# Mutating a minibinder against a helix-turn-helix domain protein

The surface this binder covers belongs to a helix-turn-helix domain protein from Cyanobacteriota. It includes a helical patch with a methionine and a tryptophan, a strand edge with backbone groups available for hydrogen bonding, and a pair of leucines leading into an acidic tail.

Target sequence: MYQVKVRVREICQERNWSINELCRRSGVSYTTVRRYASQSMAKIDMDAICRIKQTFGCSWEELLELQGDDSFDE

Starting binder, 94 residues: HSIEELIERIEDAIEELYKFFKSNGKKDVDAELLVPLVKILKKLKKLERANGDPKKARKPVKPSAKFLDNYVLDVYGDEELKEVVRKLWEKILQ

Folding the sequences together gives this model.
């Protein structure tokens, strides 16, 4: 089964932001951001990831990654 | 459709899912609803990057209508969500 990883750690590193800086800018709680930074999710708070996406100014493709089987056949 | 246009349509589909859940007061979304959209996005971005390599650009990426129809059929038990997903797939395939 696939899970979705929110690439908050990678993008914060690219921007030289701490997790706290992302929380301050996005208004998303530290607990939520830390959870997305540390693990993939089976359930996703769409409001939180939309706020994070807007804060980063990135695309959904840049923000989201699949974790699981990547041998998907077309 | 161009690769860039298909990417934009899929990005828009994710935004429409967000609007649907927000307007219905649902906070958490099962990631399985996002998986096929993210899969298609990753394939399209890979092909977009390969446009600087003509060999990789020779395989157009087109979301399979059968795959998308099966996803819509598998999202059942909530008729409003099923209809939203079906309309989003129609936009992507158009």

Every structure and every effect on binding described here comes from computation, not experiment.

In the starting model, the binder's first helix lies against target Met46 and Trp60, and a short binder strand pairs with the backbone around target Ile44. The second helix runs past target Tyr2, Leu66, Leu64 and Glu61, while the third reaches target Phe72. Each step mutates the reference, meaning the best binder so far, and is compared with it.

## Step 1: Y18T

With Y18T, the predicted association with the target improves greatly. Binder Tyr18, in the first helix, touches target Met46, Asp47 and Cys50 and hydrogen-bonds to Asp47. The smaller threonine gives up Asp47 and meets target Trp60.

Its neighbours adjust too. Binder Phe21 reaches target Met46 and binder Lys22 forms a salt bridge with target Asp47, although binder Lys27 loses a backbone hydrogen bond. Binder Asp28 also no longer sits near the like charge of target Asp45. The gain plausibly reflects a better seating of this whole region. Y18T is carried forward.

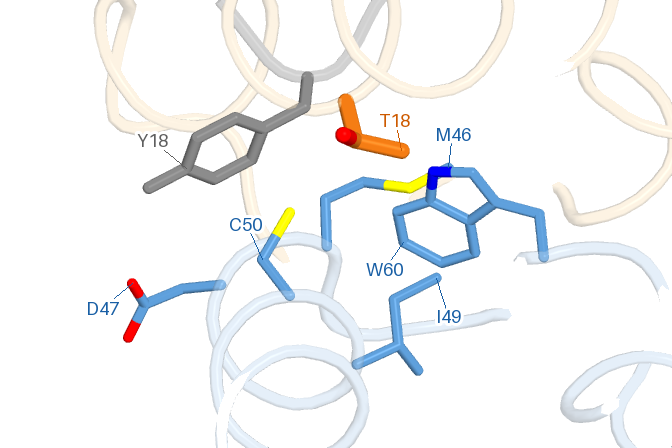
Y18T near target Met46, Asp47, Cys50 and Trp60, with the old side chain gray, the new one orange and target residues blue. Dashes in these pictures mark polar contacts in a single prediction; the text goes by what most predictions agree on, which may be fewer bonds.

## Step 2: E11H and K42A

Carrying E11H and K42A, the binder is predicted to bind far more loosely. Binder Glu11, in the first helix, hydrogen-bonds to the backbone of target Trp60 and Glu61. Binder Lys42, in the second, bonds to the backbone of target Glu61 and Leu64 and pairs with the charge of Glu61. The variant cannot be placed reliably on the target. Losing either set of polar anchors could be responsible.

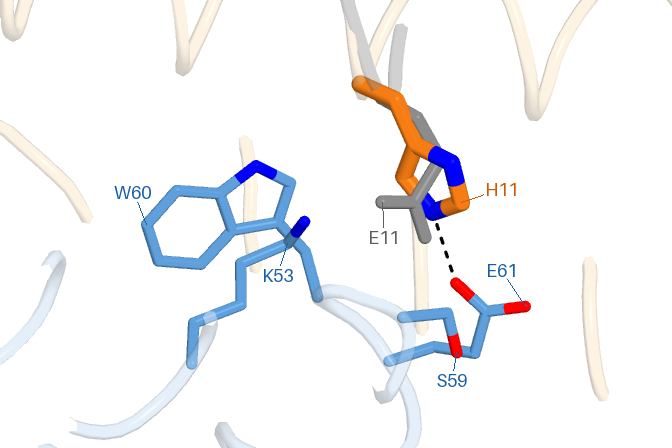
E11H beside target Lys53, Ser59, Trp60 and Glu61.

## Step 3: L41V

With L41V, the modelled complex seems much more loosely bound. Binder Leu41 extends from the second helix to target Trp60 and Glu61. Valine is shorter and less suited to a helix, so it may fail to fill this space, though the variant's structure is too uncertain to tell.

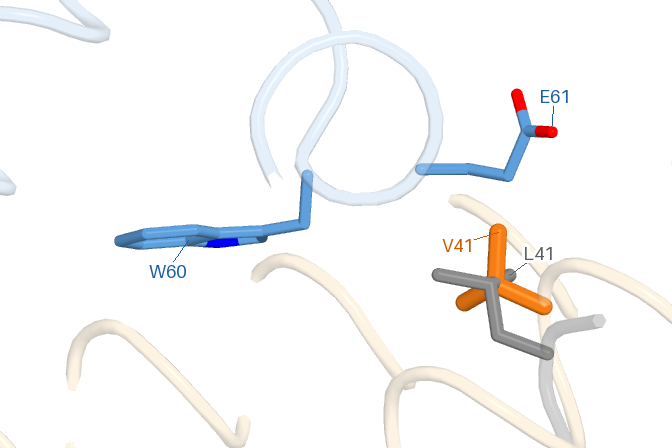
L41V beside target Trp60 and Glu61.

## Step 4: V29H

Once V29H is present, the binder's hold is expected to loosen sharply. Binder Val29 makes a backbone hydrogen bond with target Ile44 and rests against target Met46. No dependable arrangement emerges with histidine, whose larger, polar ring probably fits poorly where a strand-favoring valine sits.

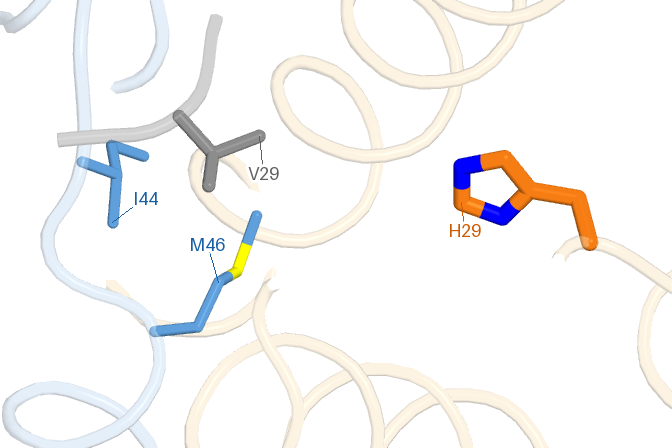
V29H near target Ile44 and Met46, with the variant laid onto the earlier design's pose.

## Step 5: E15R

E15R makes a much worse binder, by prediction. Binder Glu15, in the first helix, forms a salt bridge with target Lys53 and a hydrogen bond with target Trp60. Arginine leaves the binding mode unresolved. A long, positive side chain next to that lysine is a likely cause.

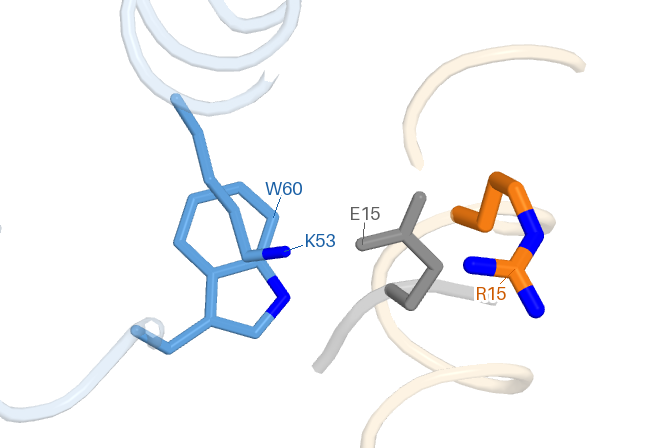
E15R beside target Lys53 and Trp60.

## Step 6: L41F

With L41F, the computed association deteriorates badly. An aromatic ring replaces the binder leucine that meets target Trp60 and Glu61, and no convincing complex results. Since the smaller valine also fares poorly, this site appears to select for shape as well as hydrophobicity.

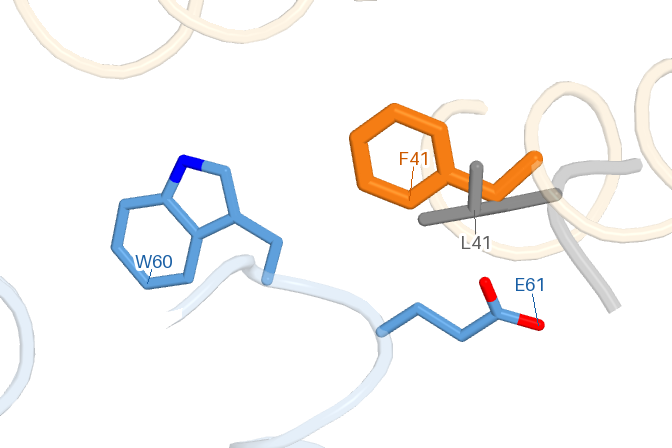
L41F beside target Trp60 and Glu61.

## Step 7: K27N and D30E

The binder with K27N and D30E is predicted to bind much more weakly. In the reference, binder Lys27 leans from a loop onto target Asp45, and binder Asp30, in the strand, forms a salt bridge with target Lys43. Glutamate keeps the charge but adds length, which might upset that pairing. The variant has no trustworthy placement, however, and neither mutation can be blamed alone.

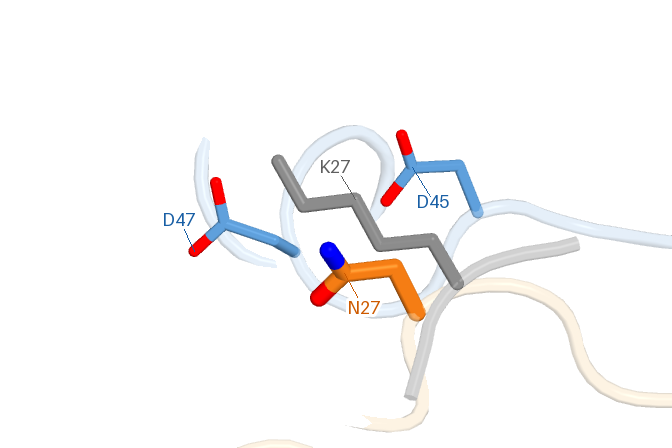
K27N beside target Asp45 and Asp47.

## Step 8: E11D

With E11D, the complex seems more loosely bound in the model. Binder Asp11 still touches target Trp60 and bonds to its backbone, but loses glutamate's contact with target Ser59 and its bond to the backbone of target Glu61. Binder Lys42 also loses touch with target Glu65. The charge is unchanged, so reach appears to matter here.

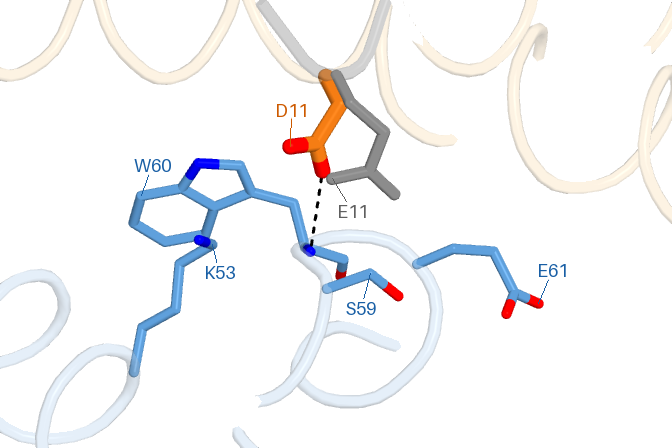
E11D beside target Lys53, Ser59, Trp60 and Glu61.

## Step 9: P63R

Provided P63R is present, the binder's hold is expected to tighten. Binder Pro63, in the third helix, has no persistent contact with the target, and arginine only grazes target Asp73. So slight a contact explains little. Attraction to the acidic tail, or removal of proline's backbone constraint, may contribute. P63R joins Y18T in the reference.

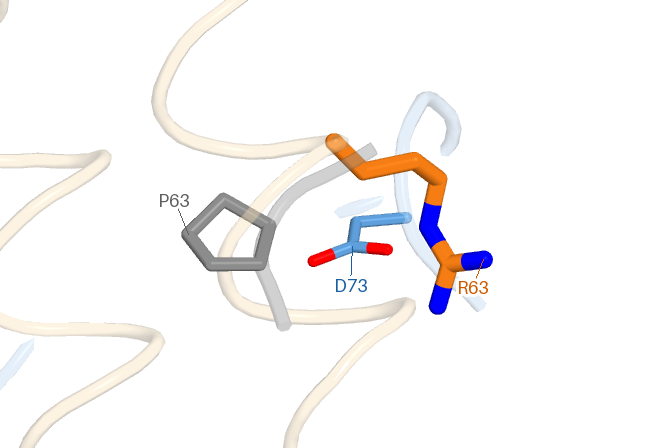
P63R near target Asp73, with the old binder laid onto the new pose.

## Step 10: A31L

A31L yields a far poorer predicted binder. Binder Ala31, at the start of the second helix, nestles against target Val4, Ala42 and Ile44 and makes a backbone hydrogen bond with Ala42. The leucine variant finds no well-defined position, which suggests there is little room beyond a methyl group.

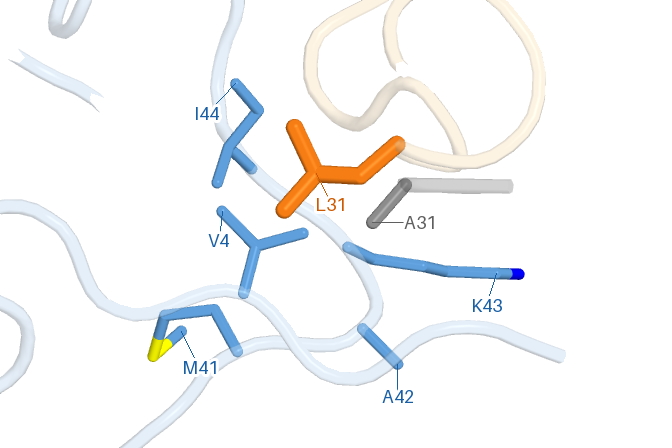
A31L among target Val4, Met41, Ala42, Lys43 and Ile44.

## Step 11: K27Q

With K27Q, the modelled association seems to hold. Binder Lys27 only brushes target Asp45, whereas Gln27 makes a backbone hydrogen bond with it, to no evident benefit. The loop's positive charge looks dispensable. That hints at D30E as the trouble in step 7, although asparagine need not behave like glutamine. The reference keeps lysine.

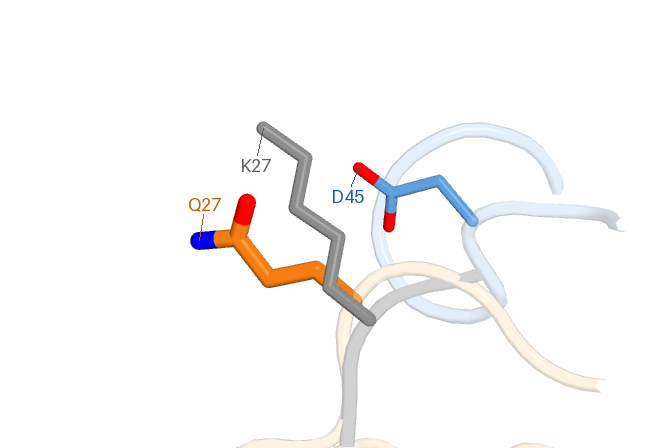
K27Q beside target Asp45.

## Step 12: V35T

Carrying V35T, the binder is predicted to bind about as well as the reference. Binder Val35, in the second helix, lies against target Tyr2 and Leu66, and threonine keeps both contacts. Their similar branched shapes probably explain the tolerance. The mutation is not retained.

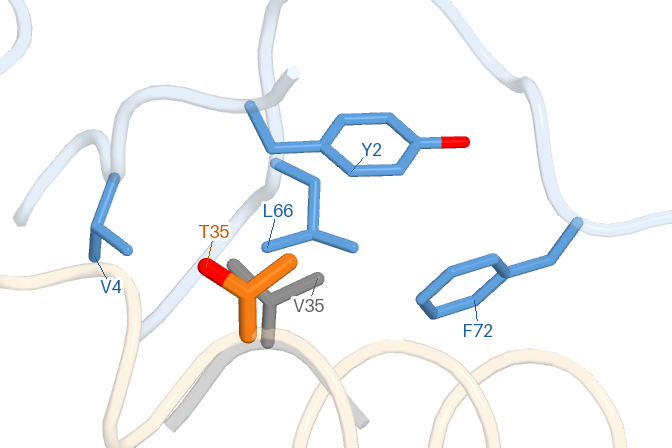
V35T among target Tyr2, Val4, Leu66 and Phe72.

## Step 13: E32I

With E32I, the computed complex seems far more loosely bound. Binder Glu32, early in the second helix, makes only glancing contact with target Met1 and Tyr2, yet the isoleucine variant cannot be positioned with any assurance. The contacts do not explain this loss.

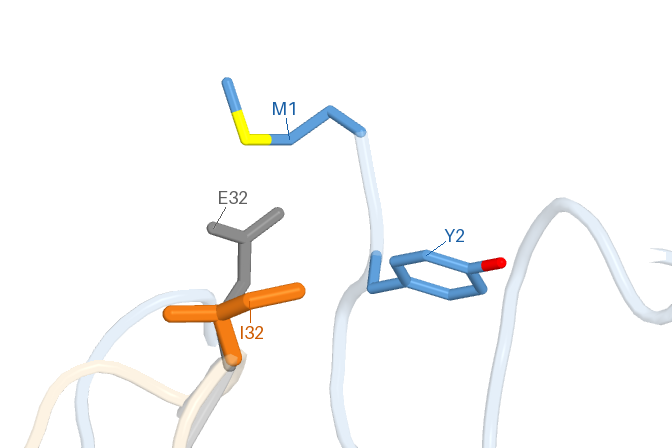
E32I beside target Met1 and Tyr2.

## Step 14: E15D

With E15D in place, the binder's hold is expected to stay about the same. Binder Asp15 keeps the hydrogen bond to target Trp60 but loses the salt bridge to target Lys53. That bridge therefore seems to contribute little, and arginine's effect in step 5 more likely comes from what it introduces. The reference is unchanged.

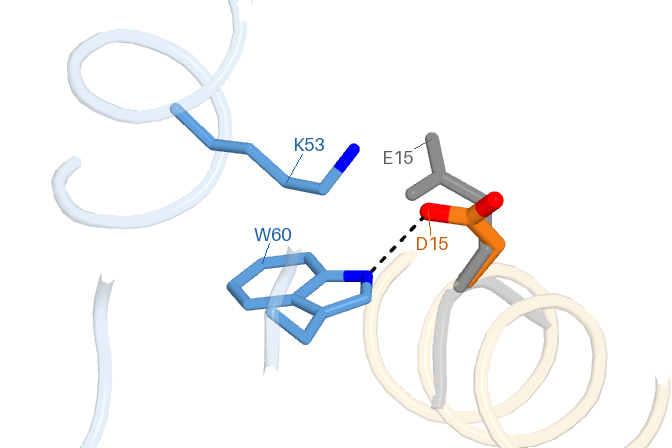
E15D beside target Lys53 and Trp60.

## Step 15: D28Q

D28Q is probably neutral for predicted binding. Binder Asp28, in the strand, rests on target Lys43, while glutamine skims target Lys43, Ile44 and Asp45. Binder Lys22 also gains a contact with target Cys50. The charge at binder position 28 appears unimportant, and the mutation is not carried forward.

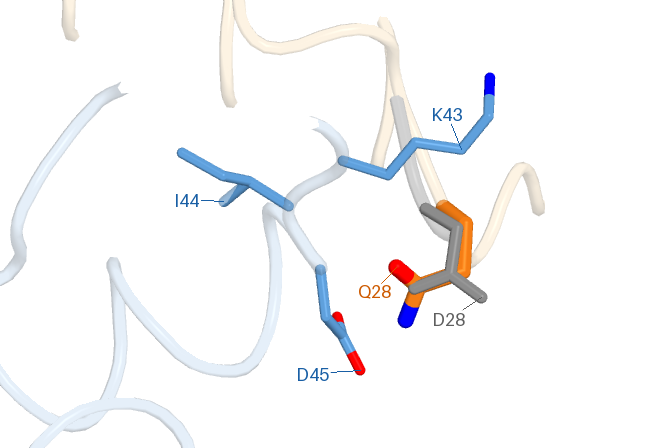
D28Q beside target Lys43, Ile44 and Asp45.

## Step 16: K39R

With K39R, the predicted association is essentially unchanged. Binder Lys39, in the second helix, hydrogen-bonds to target Tyr2, lies along Tyr2, Leu66 and Phe72, and forms a salt bridge with target Asp73. Arginine keeps all but the Asp73 interaction, suggesting that this particular bridge is expendable. Lysine stays.

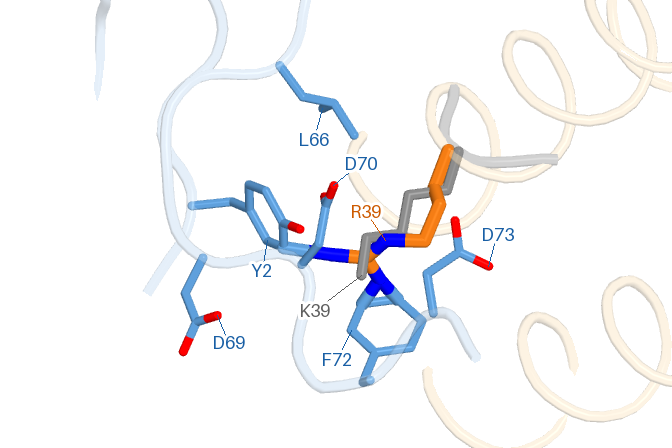
K39R among target Tyr2, Leu66, Asp69, Asp70, Phe72 and Asp73.

## Step 17: E11K and E15N

The binder bearing E11K and E15N is predicted to bind far more loosely. Its first helix loses the carboxylate that bonds to the backbone of target Trp60 and Glu61, along with the one facing target Lys53, and no reliable complex emerges. Lysine's side chain cannot accept those backbone hydrogen bonds, which makes E11K the likelier cause, but the two mutations are not separated.

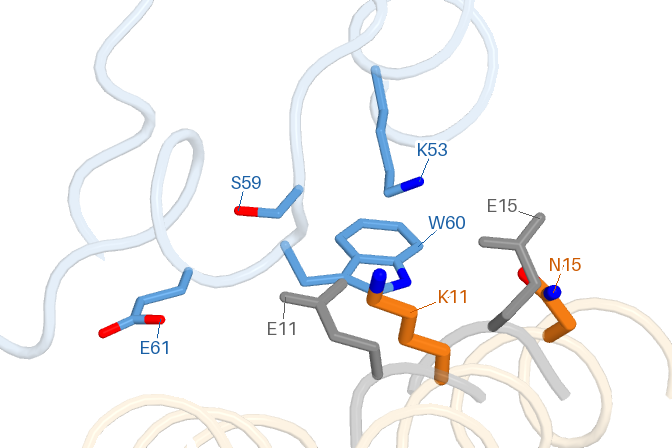
E11K and E15N beside target Lys53, Ser59, Trp60 and Glu61.

## Step 18: E15L and T18F

With E15L and T18F, the modelled complex seems more tightly bound. Binder Leu15 trades glutamate's polar bonds for nonpolar contact with target Trp60. Binder Phe18 keeps threonine's contacts with target Met46, Cys50 and Trp60 and adds Ile49. Nearby, binder Lys27 regains its backbone bond to target Met46, while binder Leu34 and Leu41 lose contact with target Met46 and Trp60, respectively.

The pair plausibly covers this hydrophobic patch more fully, though neither mutation can take the credit alone. An aromatic ring evidently can fit at binder position 18, so the drawback of the original tyrosine may lie in its hydroxyl or its surroundings rather than in size alone. Both mutations enter the reference.

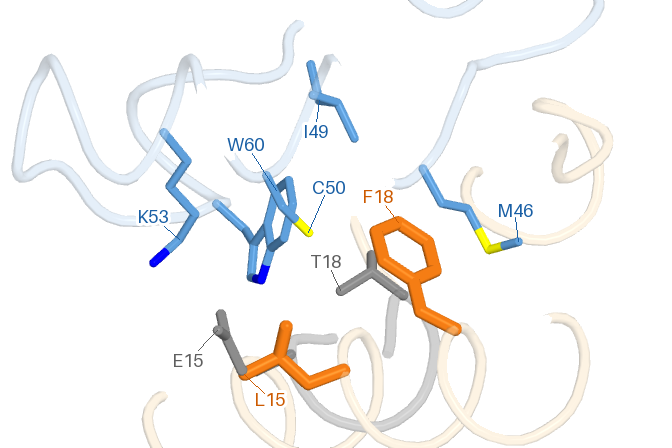
T18F and E15L among target Met46, Ile49, Cys50, Lys53 and Trp60.

## Step 19: V38A and K62R

When V38A and K62R are present, the binder's hold is expected to loosen greatly. Binder Val38, in the second helix, spans target Leu64 and Leu66, but alanine reaches only Leu66. Binder position 62, in the third helix, makes no lasting target contact as either residue.

Despite some new contacts elsewhere, binder Glu11 loses its bond to target Glu61, binder Leu15 leaves target Trp60, and binder Ala31 leaves target Ile44. A cavity at binder position 38 may unsettle the interface, although an effect of K62R cannot be excluded. Neither is kept.

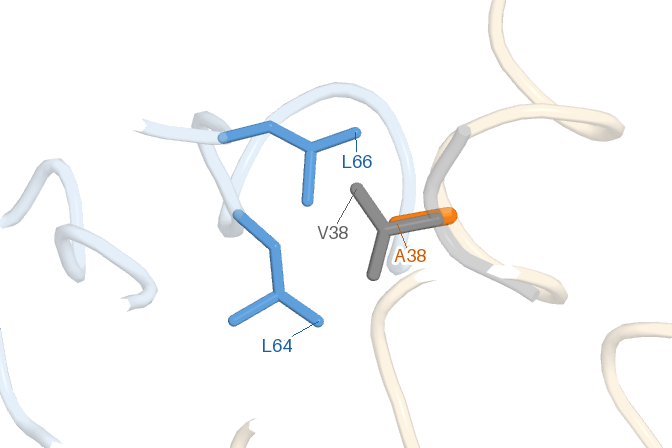
V38A beside target Leu64 and Leu66.

## The resulting design

The best design overall comes from step 18. It differs from the start by E15L, Y18F and P63R, and is predicted to bind far better, with a confidently modelled interface. In its final model, binder Arg63 forms a salt bridge with target Glu74.

Final sequence: HSIEELIERIEDAILELFKFFKSNGKKDVDAELLVPLVKILKKLKKLERANGDPKKARKPVKRSAKFLDNYVLDVYGDEELKEVVRKLWEKILQ

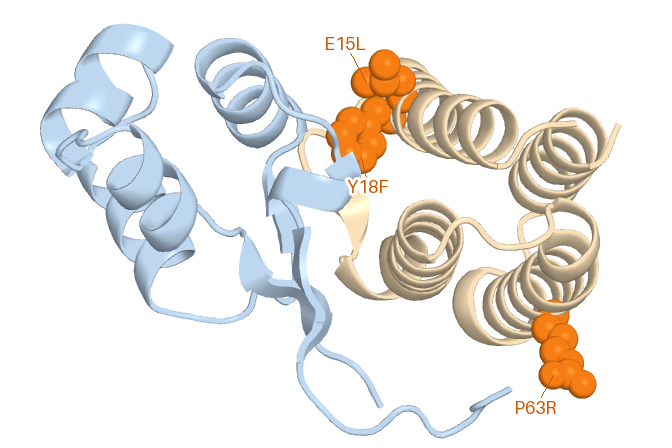
The whole final complex, with the target pale blue, the binder pale orange and the side chains that differ from the start as orange spheres.

## What this target wants from a binder

The predictions favor nonpolar cover over target Met46, Ile49, Cys50 and Trp60, best supplied here by binder Leu15 and Phe18 together. Beside that patch, they favor a full-length glutamate at binder position 11 to reach the target backbone. They also favor closely fitted side chains at binder Val29, Ala31 and Leu41. Binder Val38 and Lys42 look worth preserving too, although that evidence comes from paired mutations.

At the edges, arginine is favored at binder position 63, facing the acidic tail, while binder positions 27, 28, 35 and 39 each tolerate a modest substitution without gain. The changes to avoid in the binder are added bulk at 29 or 31, a smaller or larger residue at 41, a shorter or non-acidic one at 11, arginine at 15 and, for reasons the contacts leave unclear, isoleucine at 32.